Designing a nanobody against nitrogen regulatory protein P-II

The target is nitrogen regulatory protein P-II from Fusobacteriaceae, a member of a family of signalling proteins that regulate nitrogen metabolism. The site consists of two loops and neighbouring helices.

Target sequence: MEEYKLLRIICDSSLEDELVGILAGEGIEEYTIFPSLKGSWEKTKKHLDNHVWPGTDSIIFTVLEKNRCEKIIEKFKMKKESMDYYITFKILVTSVDLYLK

The binder, a 124-residue nanobody, starts as: QVQLQESGGGLVQAGDSLRLSCAASGRTSSIIIMGWFRQAPGKEREFVAGIEAKNGITHYADFVKGRFTISRDNVKNTVYLQMNSLKPEDTAVYYCAARVFERVGGKLTFENYWGQGTQVTVSS

Co-folded model of the target and the binder:
């Protein structure tokens, strides 16, 4: 029985290419990107900088088989832990009841 | 490392125009957004205008309201700020700034790089 997960990554637009590269490194080549979005995540932490920059967000959206999704989440978790600064990088996973390919 | 060099400041009368330029050099491929901040005496630096490197989206502070236009020459890694209809309250030191991806101590971080600033003085 195949179990599918919907993966949504909400990130600062500056991270988009790097995160797509991680997907490609795991052989994941099918996804949709919602680019250049207005967003308001981690609002309180935006004001810790002495100089506030505006910016945009991206959402990377894909559907993966459960085991493959678990592997990519581990890679993204490692990437998130490698960052020494504050930036929008959220990972959401939900179950997919039906996937008509 | 990114270095920023501004030019174009000066003394003008209210209603005049000025064009500021900022050339970036060094590891410019890591620049996320370039733009301008300003600082009047006794005030904090405040954002004026910026342009995102990846998508070209421009951002303006509310006080700009169509008077200033930011643009970019990607080949030269140079941004321009066209300032029209200048007012005395626009008097400030204008700083070119870039926000950059950098690896610091084995971790990725965002760093801000600043030019030395150029004085814009608008007399009434």
């Amino acid at each position: 029985m195949e179990e599918y997960k919907l993966l949504r990554i909400i990130c600062d637009s500056s991270l988009e290419d790097e995160l797509v590269g991680i997907l490609a490194g795991e052989g994941i080549e099918e996804y949709t990107i919602f680019p250049s979005l207005k967003g308001s995540w981690e609002k309180t932490k935006k004001h810790l900088d002495n100089h506030v920059w505006p910016g945009t967000d991206s959402i990377i959206f894909t559907v993966l088989e459960k085991n493959r999704c678990e592997k990519i989440i581990e890679k993204f978790k490692m990437k998130k832990e490698s960052m020494d600064y504050y930036i929008t990088f959220k990972i959401l996973v939900t179950s997919v009841d039906l996937y008509l390919k | 490392q990114v270095q920023l060099q501004e030019s174009g400041g000066g003394l003008v009368q209210a209603g005049d125009s000025l064009r500021l330029s900022c050339a970036a050099s060094g590891r410019t491929s890591s620049i996320i957004i370039m733009g301008w901040f300003r600082q009047a005496p006794g005030k904090e630096r405040e954002f004026v205008a910026g342009i995102e490197a990846k998508n070209g989206i421009t951002h303006y502070a509310d006080f700009v309201k169509g008077r200033f236009t930011i643009s970019r020459d990607n080949v030269k890694n140079t941004v321009y700020l066209q300032m029209n209809s200048l007012k005395p309250e626009d008097t400030a030191v204008y700083y070119c700034a870039a926000r950059v991806f950098e690896r610091v101590g084995g971790k990725l971080t965002f760093e801000n790089y600043w030019g030395q600033g150029t004085q814009v003085t608008v007399s009434s």

Numbering runs sequentially along each chain, without an antibody scheme. The target's H51 to T56 loop meets the binder's framework and all three CDR loops, its S14 to D17 helix meets the CDRs, and its E81 to I87 stretch lies along CDR3. All structures and binding outcomes here are computed, and none is measured. Each design is compared with the best so far, the working design, and every swap is in the binder.

We begin with G35→A and R99→F. G35 in CDR1 grazes target W53, and R99 in CDR3 packs against it. The pair renders the binder far less sticky in the prediction. No reliable pose emerges; added bulk or a lost charge could be responsible.

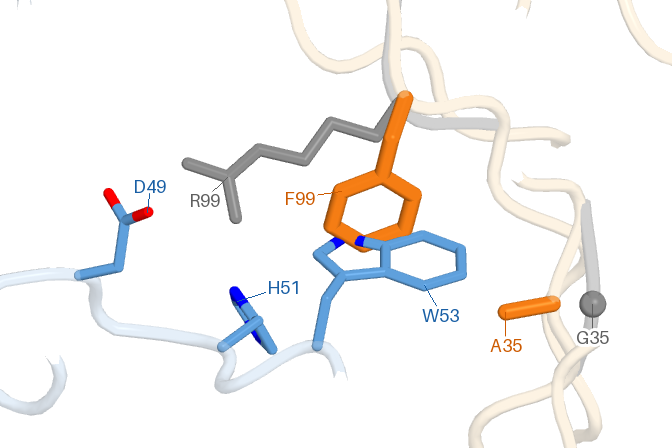
R99→F and G35→A, laid onto the earlier pose near target H51 and W53, with old side chains gray, new ones orange and target residues blue. In every panel, a dashed line is a polar contact in that particular model; the text goes by what most predictions agree on, which may be fewer bonds.

Next is I57→V in CDR2, where isoleucine brushes target S36 and T56. Introduce it and what you get is a predicted improvement in binding. Valine brushes the same residues, so the contacts do not explain the gain. This becomes the working design.

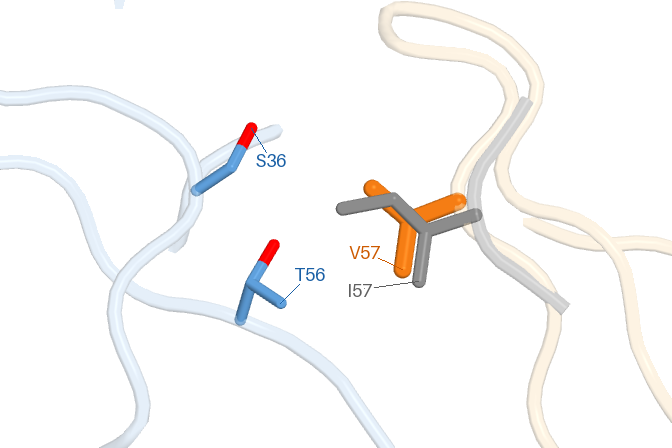
I57→V beside target S36 and T56.

Now take N55→H and T109→S. N55 in CDR2 hydrogen-bonds to target S36 and T56, and T109 in CDR3 to target D84 and Y86. When both enter the working design, predicted binding holds steady. Histidine bonds to target E16 and packs on target P35, perhaps offsetting lost bonds, while serine only rests against target D84. Neither is kept.

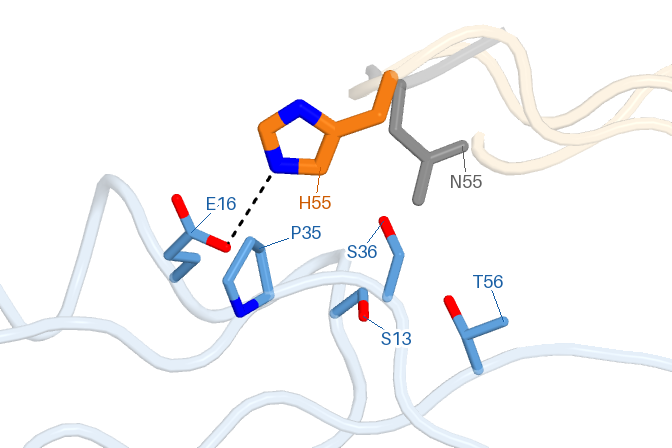
N55→H among target E16, P35, S36 and T56.

G35→A, beside target W53, is next paired with E52→L. E52 in CDR2 lies against target G55 and T56, hydrogen-bonding to the latter's side chain and backbone. These swaps leave the modelled binder far less sticky, with no dependable pose. Leucine cannot make those bonds, but the alanine may also contribute.

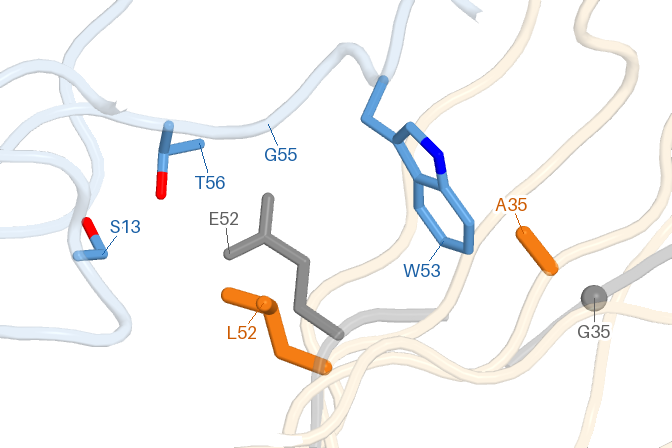
E52→L and G35→A near target W53, G55 and T56.

G35→A with R99→P again changes two neighbours of target W53. Introduce them and predicted binding declines sharply. The model finds no convincing pose. Proline may distort CDR3, though G35→A is common to all three large losses so far.

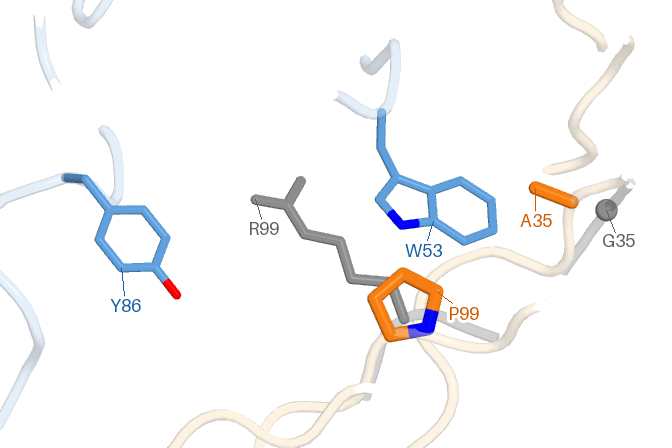
R99→P and G35→A, laid onto the earlier pose near target W53 and Y86.

Consider N55→P, A98→P and F101→P. N55 bonds to target S36 and T56; in CDR3, A98 grazes target W53 and F101 packs against target S14 and L15. When these go in, predicted binding falls steeply, and the pose is uncertain. Proline restricts the backbone and lacks an amide hydrogen, so both loops may lose their shape.

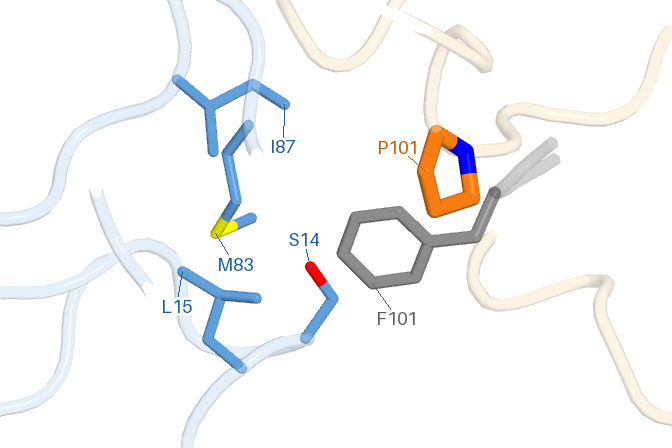
F101→P, laid onto the earlier pose near target S14, L15, M83 and I87.

E111→R reverses a CDR3 charge that has no lasting target contact. The swap renders the modelled binder no more or less sticky. Arginine finds no steady partner either, which probably explains the indifference, and it is not kept.

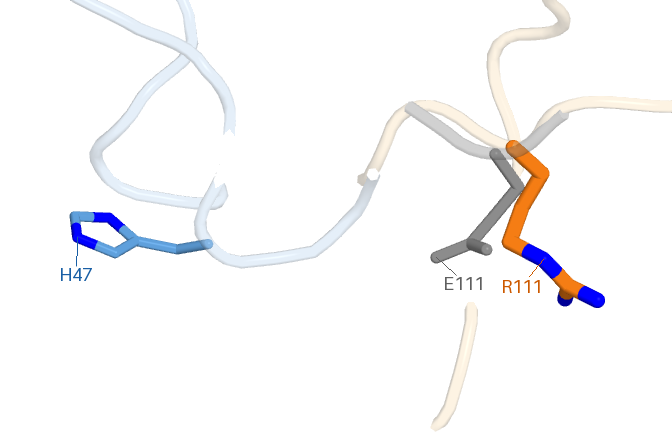
E111→R with target H47.

The next design combines E52→Y, F110→L and N112→H. E52 bonds to target T56. In CDR3, F110 packs on target Y86 and I87, with a backbone bond to the former, and N112 bonds to target D49 and W53. Introduce all three and you get a large predicted decline. No pose is trustworthy, and with both target loops disturbed, no single swap can be blamed.

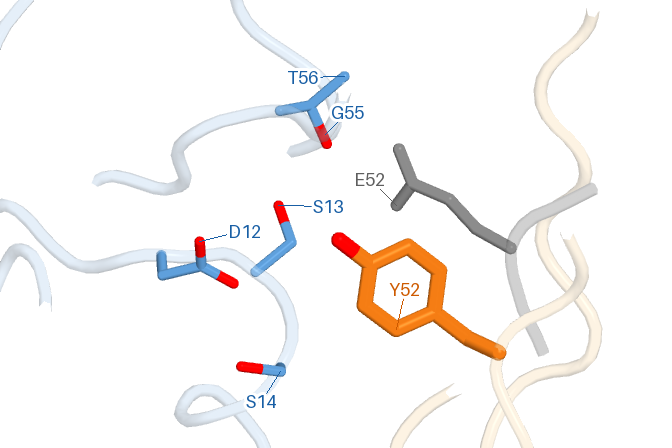
E52→Y near target S14, G55 and T56.

Now try G35→Y, A97→G and F110→N. G35 and CDR3's A97 border target W53, while F110 covers target Y86 and I87. When they enter the working design, predicted binding declines. Y35 and G97 make no steady contact, N110 only skims its partners, and binder I33 and F47 lose target W53. Lost hydrophobic packing is the likely cost.

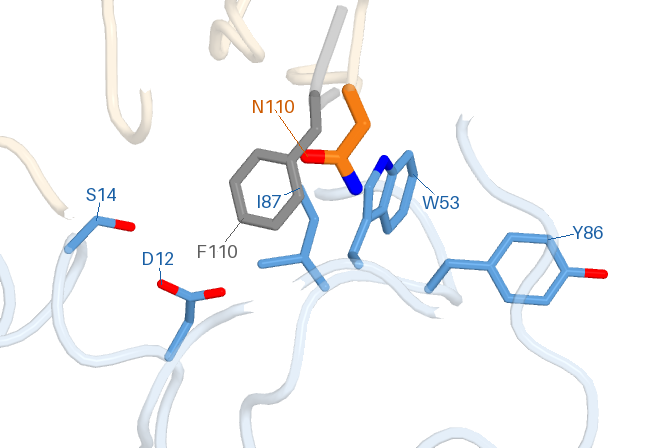
F110→N near target W53, Y86 and I87.

N55→H now appears alone, replacing the asparagine bonded to target S36 and T56. It leaves the binder about as sticky as before in the prediction. Histidine again reaches target E16 and P35, apparently an even trade, and N55 stays.

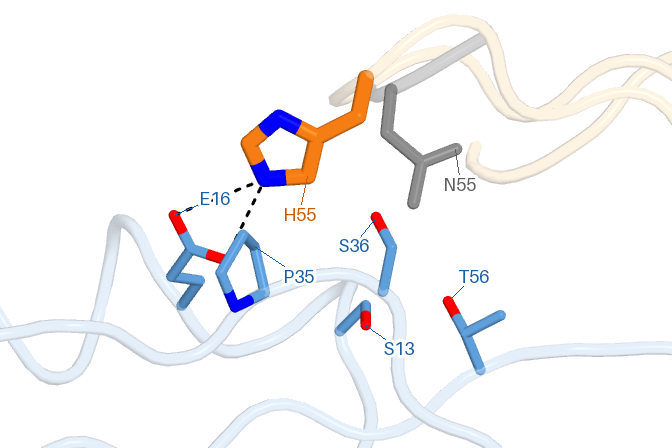
N55→H alone, with target E16, P35, S36 and T56.

R103→Y changes a CDR3 residue with no steady target partner. Introduce it and you get no shift in predicted binding. Tyrosine hydrogen-bonds to target E18 and K79, but such bonds may be worth little more than those to water. The swap is not adopted here.

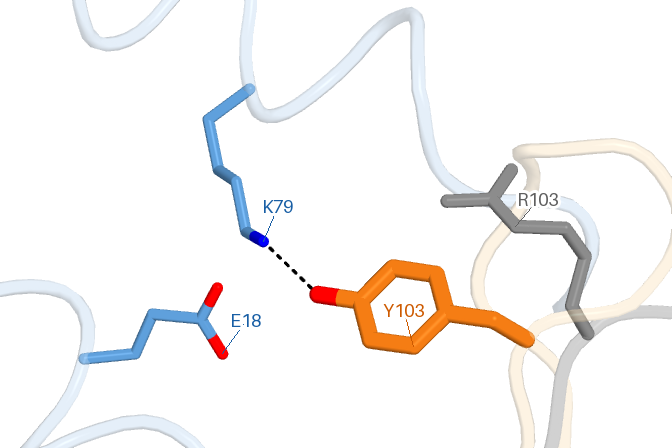
R103→Y beside target E18 and K79.

Next come N55→H and N112→D, where N55 bonds to target S36 and T56, and N112 to target D49 and W53. With both introduced, predicted binding holds steady. Histidine behaves as before. Aspartate gives up target D49 but bonds to and packs against target W53, which binder F47 releases. These changes seem to balance, and neither swap is kept.

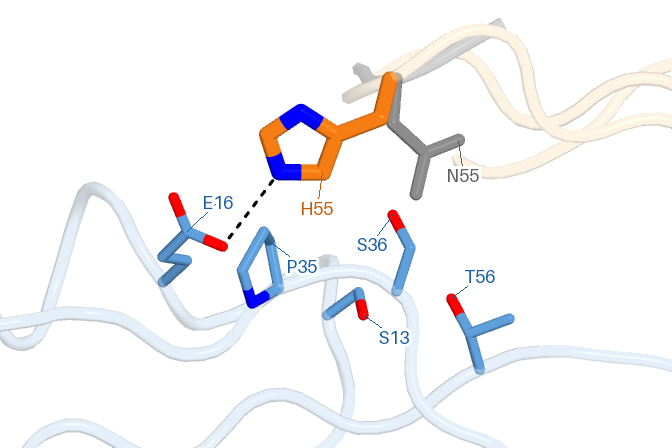
N55→H, from the paired design, with target E16, P35, S36 and T56.

Consider E52→R, R99→I and L108→V. E52 bonds to target T56, R99 lies against target W53, and L108 in CDR3 pairs its backbone with target S82 and D84. The trio renders the modelled binder far less sticky. It has no credible pose, so the cause is unclear, though arginine cannot replace glutamate as a hydrogen-bond acceptor.

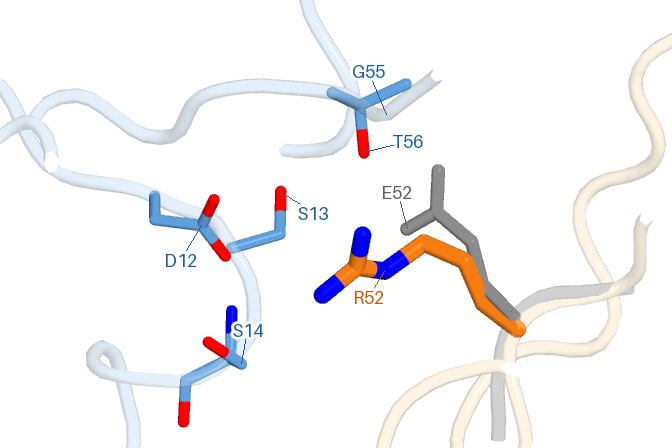
E52→R, laid onto the earlier pose near target G55 and T56.

Now combine R103→Y, K107→I and N112→D. R103 has no steady partner, K107 in CDR3 bonds to the backbone of target E81, and N112 bonds to target D49 and W53. Introduce these and predicted binding improves. Y103 bonds to target K79, D112 engages target W53, and I107 packs along target S82, M83 and D84. The other two swaps appeared in neutral designs, so isoleucine's nonpolar packing is a plausible cause, though it is never tested alone. All three join the working design.

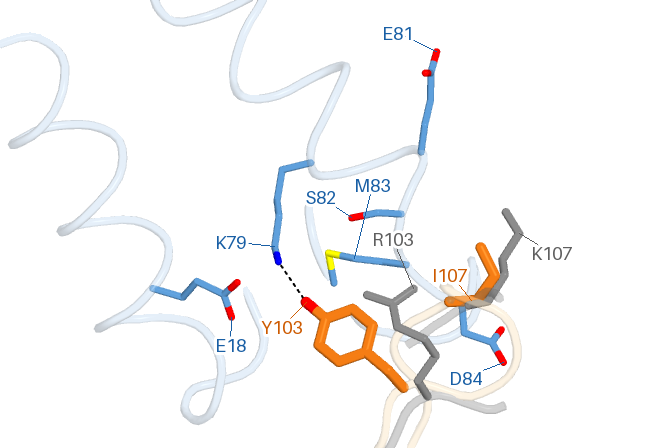
K107→I and R103→Y along target K79 and E81 to D84.

I32→T and T109→S follow. I32 in CDR1 packs against target S14, and T109 against target D84. When both go in, predicted binding improves. T32 keeps its contact and S109 only skims target D84 and I87, while binder R99 gains a salt bridge to target D12 and binder F101 reaches target I87. Smaller side chains may let CDR3 settle closer, but neither swap can take sole credit. Both are carried forward.

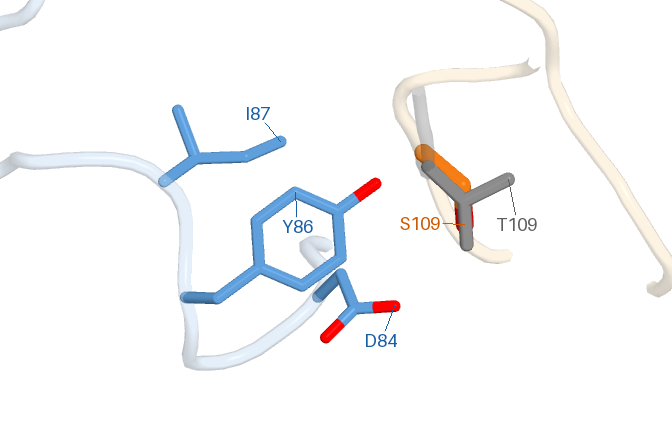
T109→S beside target D84, Y86 and I87.

Take Y103→D, G106→L and L108→R, all in CDR3. Y103 bonds to target K79, G106 grazes target S82, and L108 adds packing on target M83 to its backbone pairing. The swaps render the modelled binder no more or less sticky. D103 loses its contact and L106 adds none. R108 keeps the pairing and forms a salt bridge with target E18, perhaps offset by repulsion from target K79. None is kept.

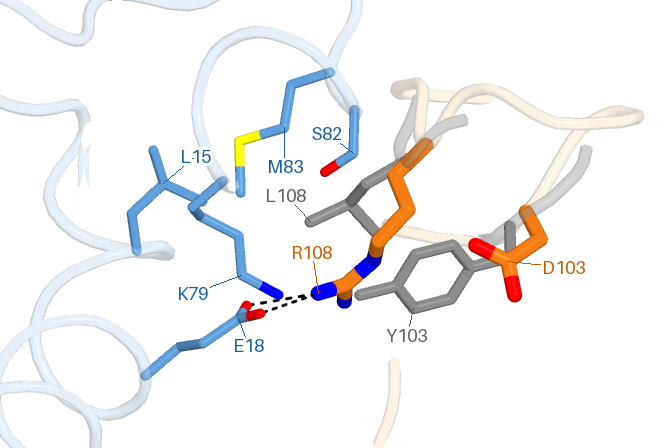
L108→R and Y103→D near target E18, K79, S82 and M83.

Next are E52→N, I107→W and D112→L. E52 bonds to target T56, I107 covers target S82 to D84, and D112 bonds to target W53. Introduce them and you get a steep decline in predicted binding. W107 keeps the packing and adds a bond to target D84, but N52 bonds to the backbone of target P54 instead, L112 only packs, and binder F47 slips off target W53 and P54. Losing the polar anchors probably shifts this target loop.

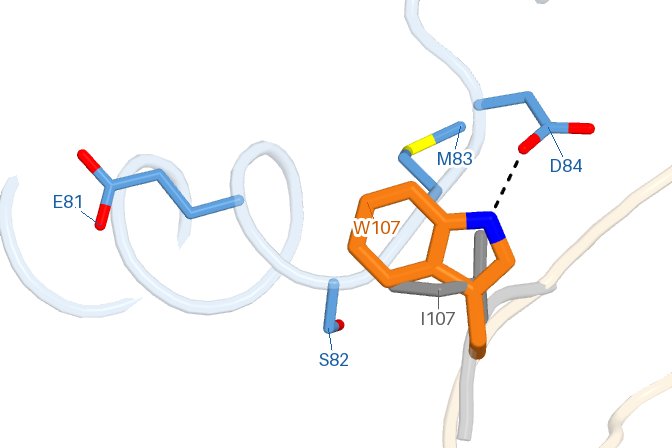
I107→W against target E81, S82, M83 and D84.

Now consider L108→Y, S109→D and F110→I. L108 pairs with target S82 and D84, S109 skims target D84 and I87, and F110 packs on target D12, Y86 and I87. When these enter the working design, predicted binding declines. Y108 reaches target E18 and K79 but loses the backbone bond to target D84, whose negative charge now sits near D109. I110 touches only target Y85, and binder R99 loses its salt bridge. Repulsion and poorer packing probably outweigh the new contacts.

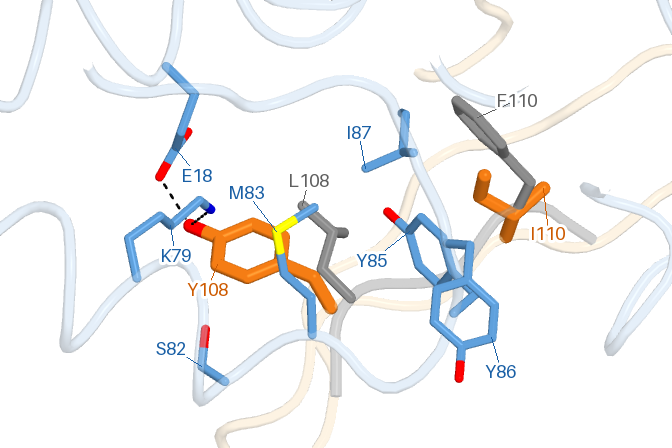
L108→Y and F110→I near target E18, K79 and Y85 to I87.

The best design overall carries I32→T, I57→V, R103→Y, K107→I, T109→S and N112→D. It is predicted to bind far better than the start, with a confidently modelled interface.

Final sequence: QVQLQESGGGLVQAGDSLRLSCAASGRTSSITIMGWFRQAPGKEREFVAGIEAKNGVTHYADFVKGRFTISRDNVKNTVYLQMNSLKPEDTAVYYCAARVFEYVGGILSFEDYWGQGTQVTVSS

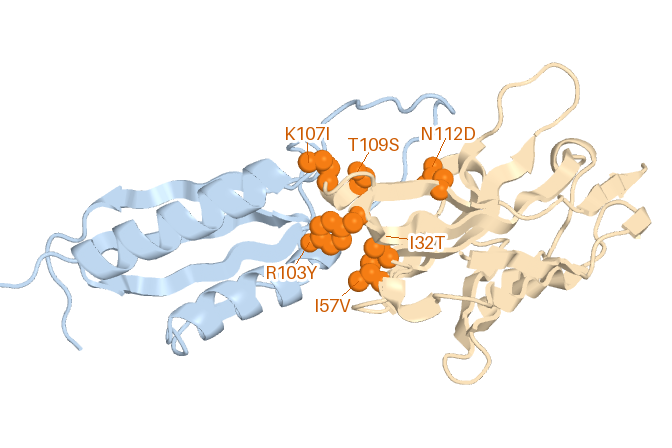
The final complex, with the target pale blue, the binder pale orange and side chains that differ from the start as orange spheres.

What, then, does this target want? The predictions favor enclosing target H51 and W53 with the binder's I33, F37, R45, F47, A97, R99 and W114, plus a hydrogen-bond acceptor at 112. They favor binder E52 bonded to target T56, and positive charges at 54 and 99 facing target E16, D17 and D12. Along target S82 to I87, the preferred CDR3 has a nonpolar residue at 107, intact backbone pairing at 108 and aromatic rings at 101 and 110. The best design also has compact residues at 32, 57 and 109, while 55, 103 and 111 tolerate some change.

The predictions disfavor designs that enlarge binder G35, replace E52, R99 or F110, put prolines in the binding loops, or set an acid at 109 beside target D84. Each of these appears only alongside other swaps, so the warnings apply most firmly to the combinations tried.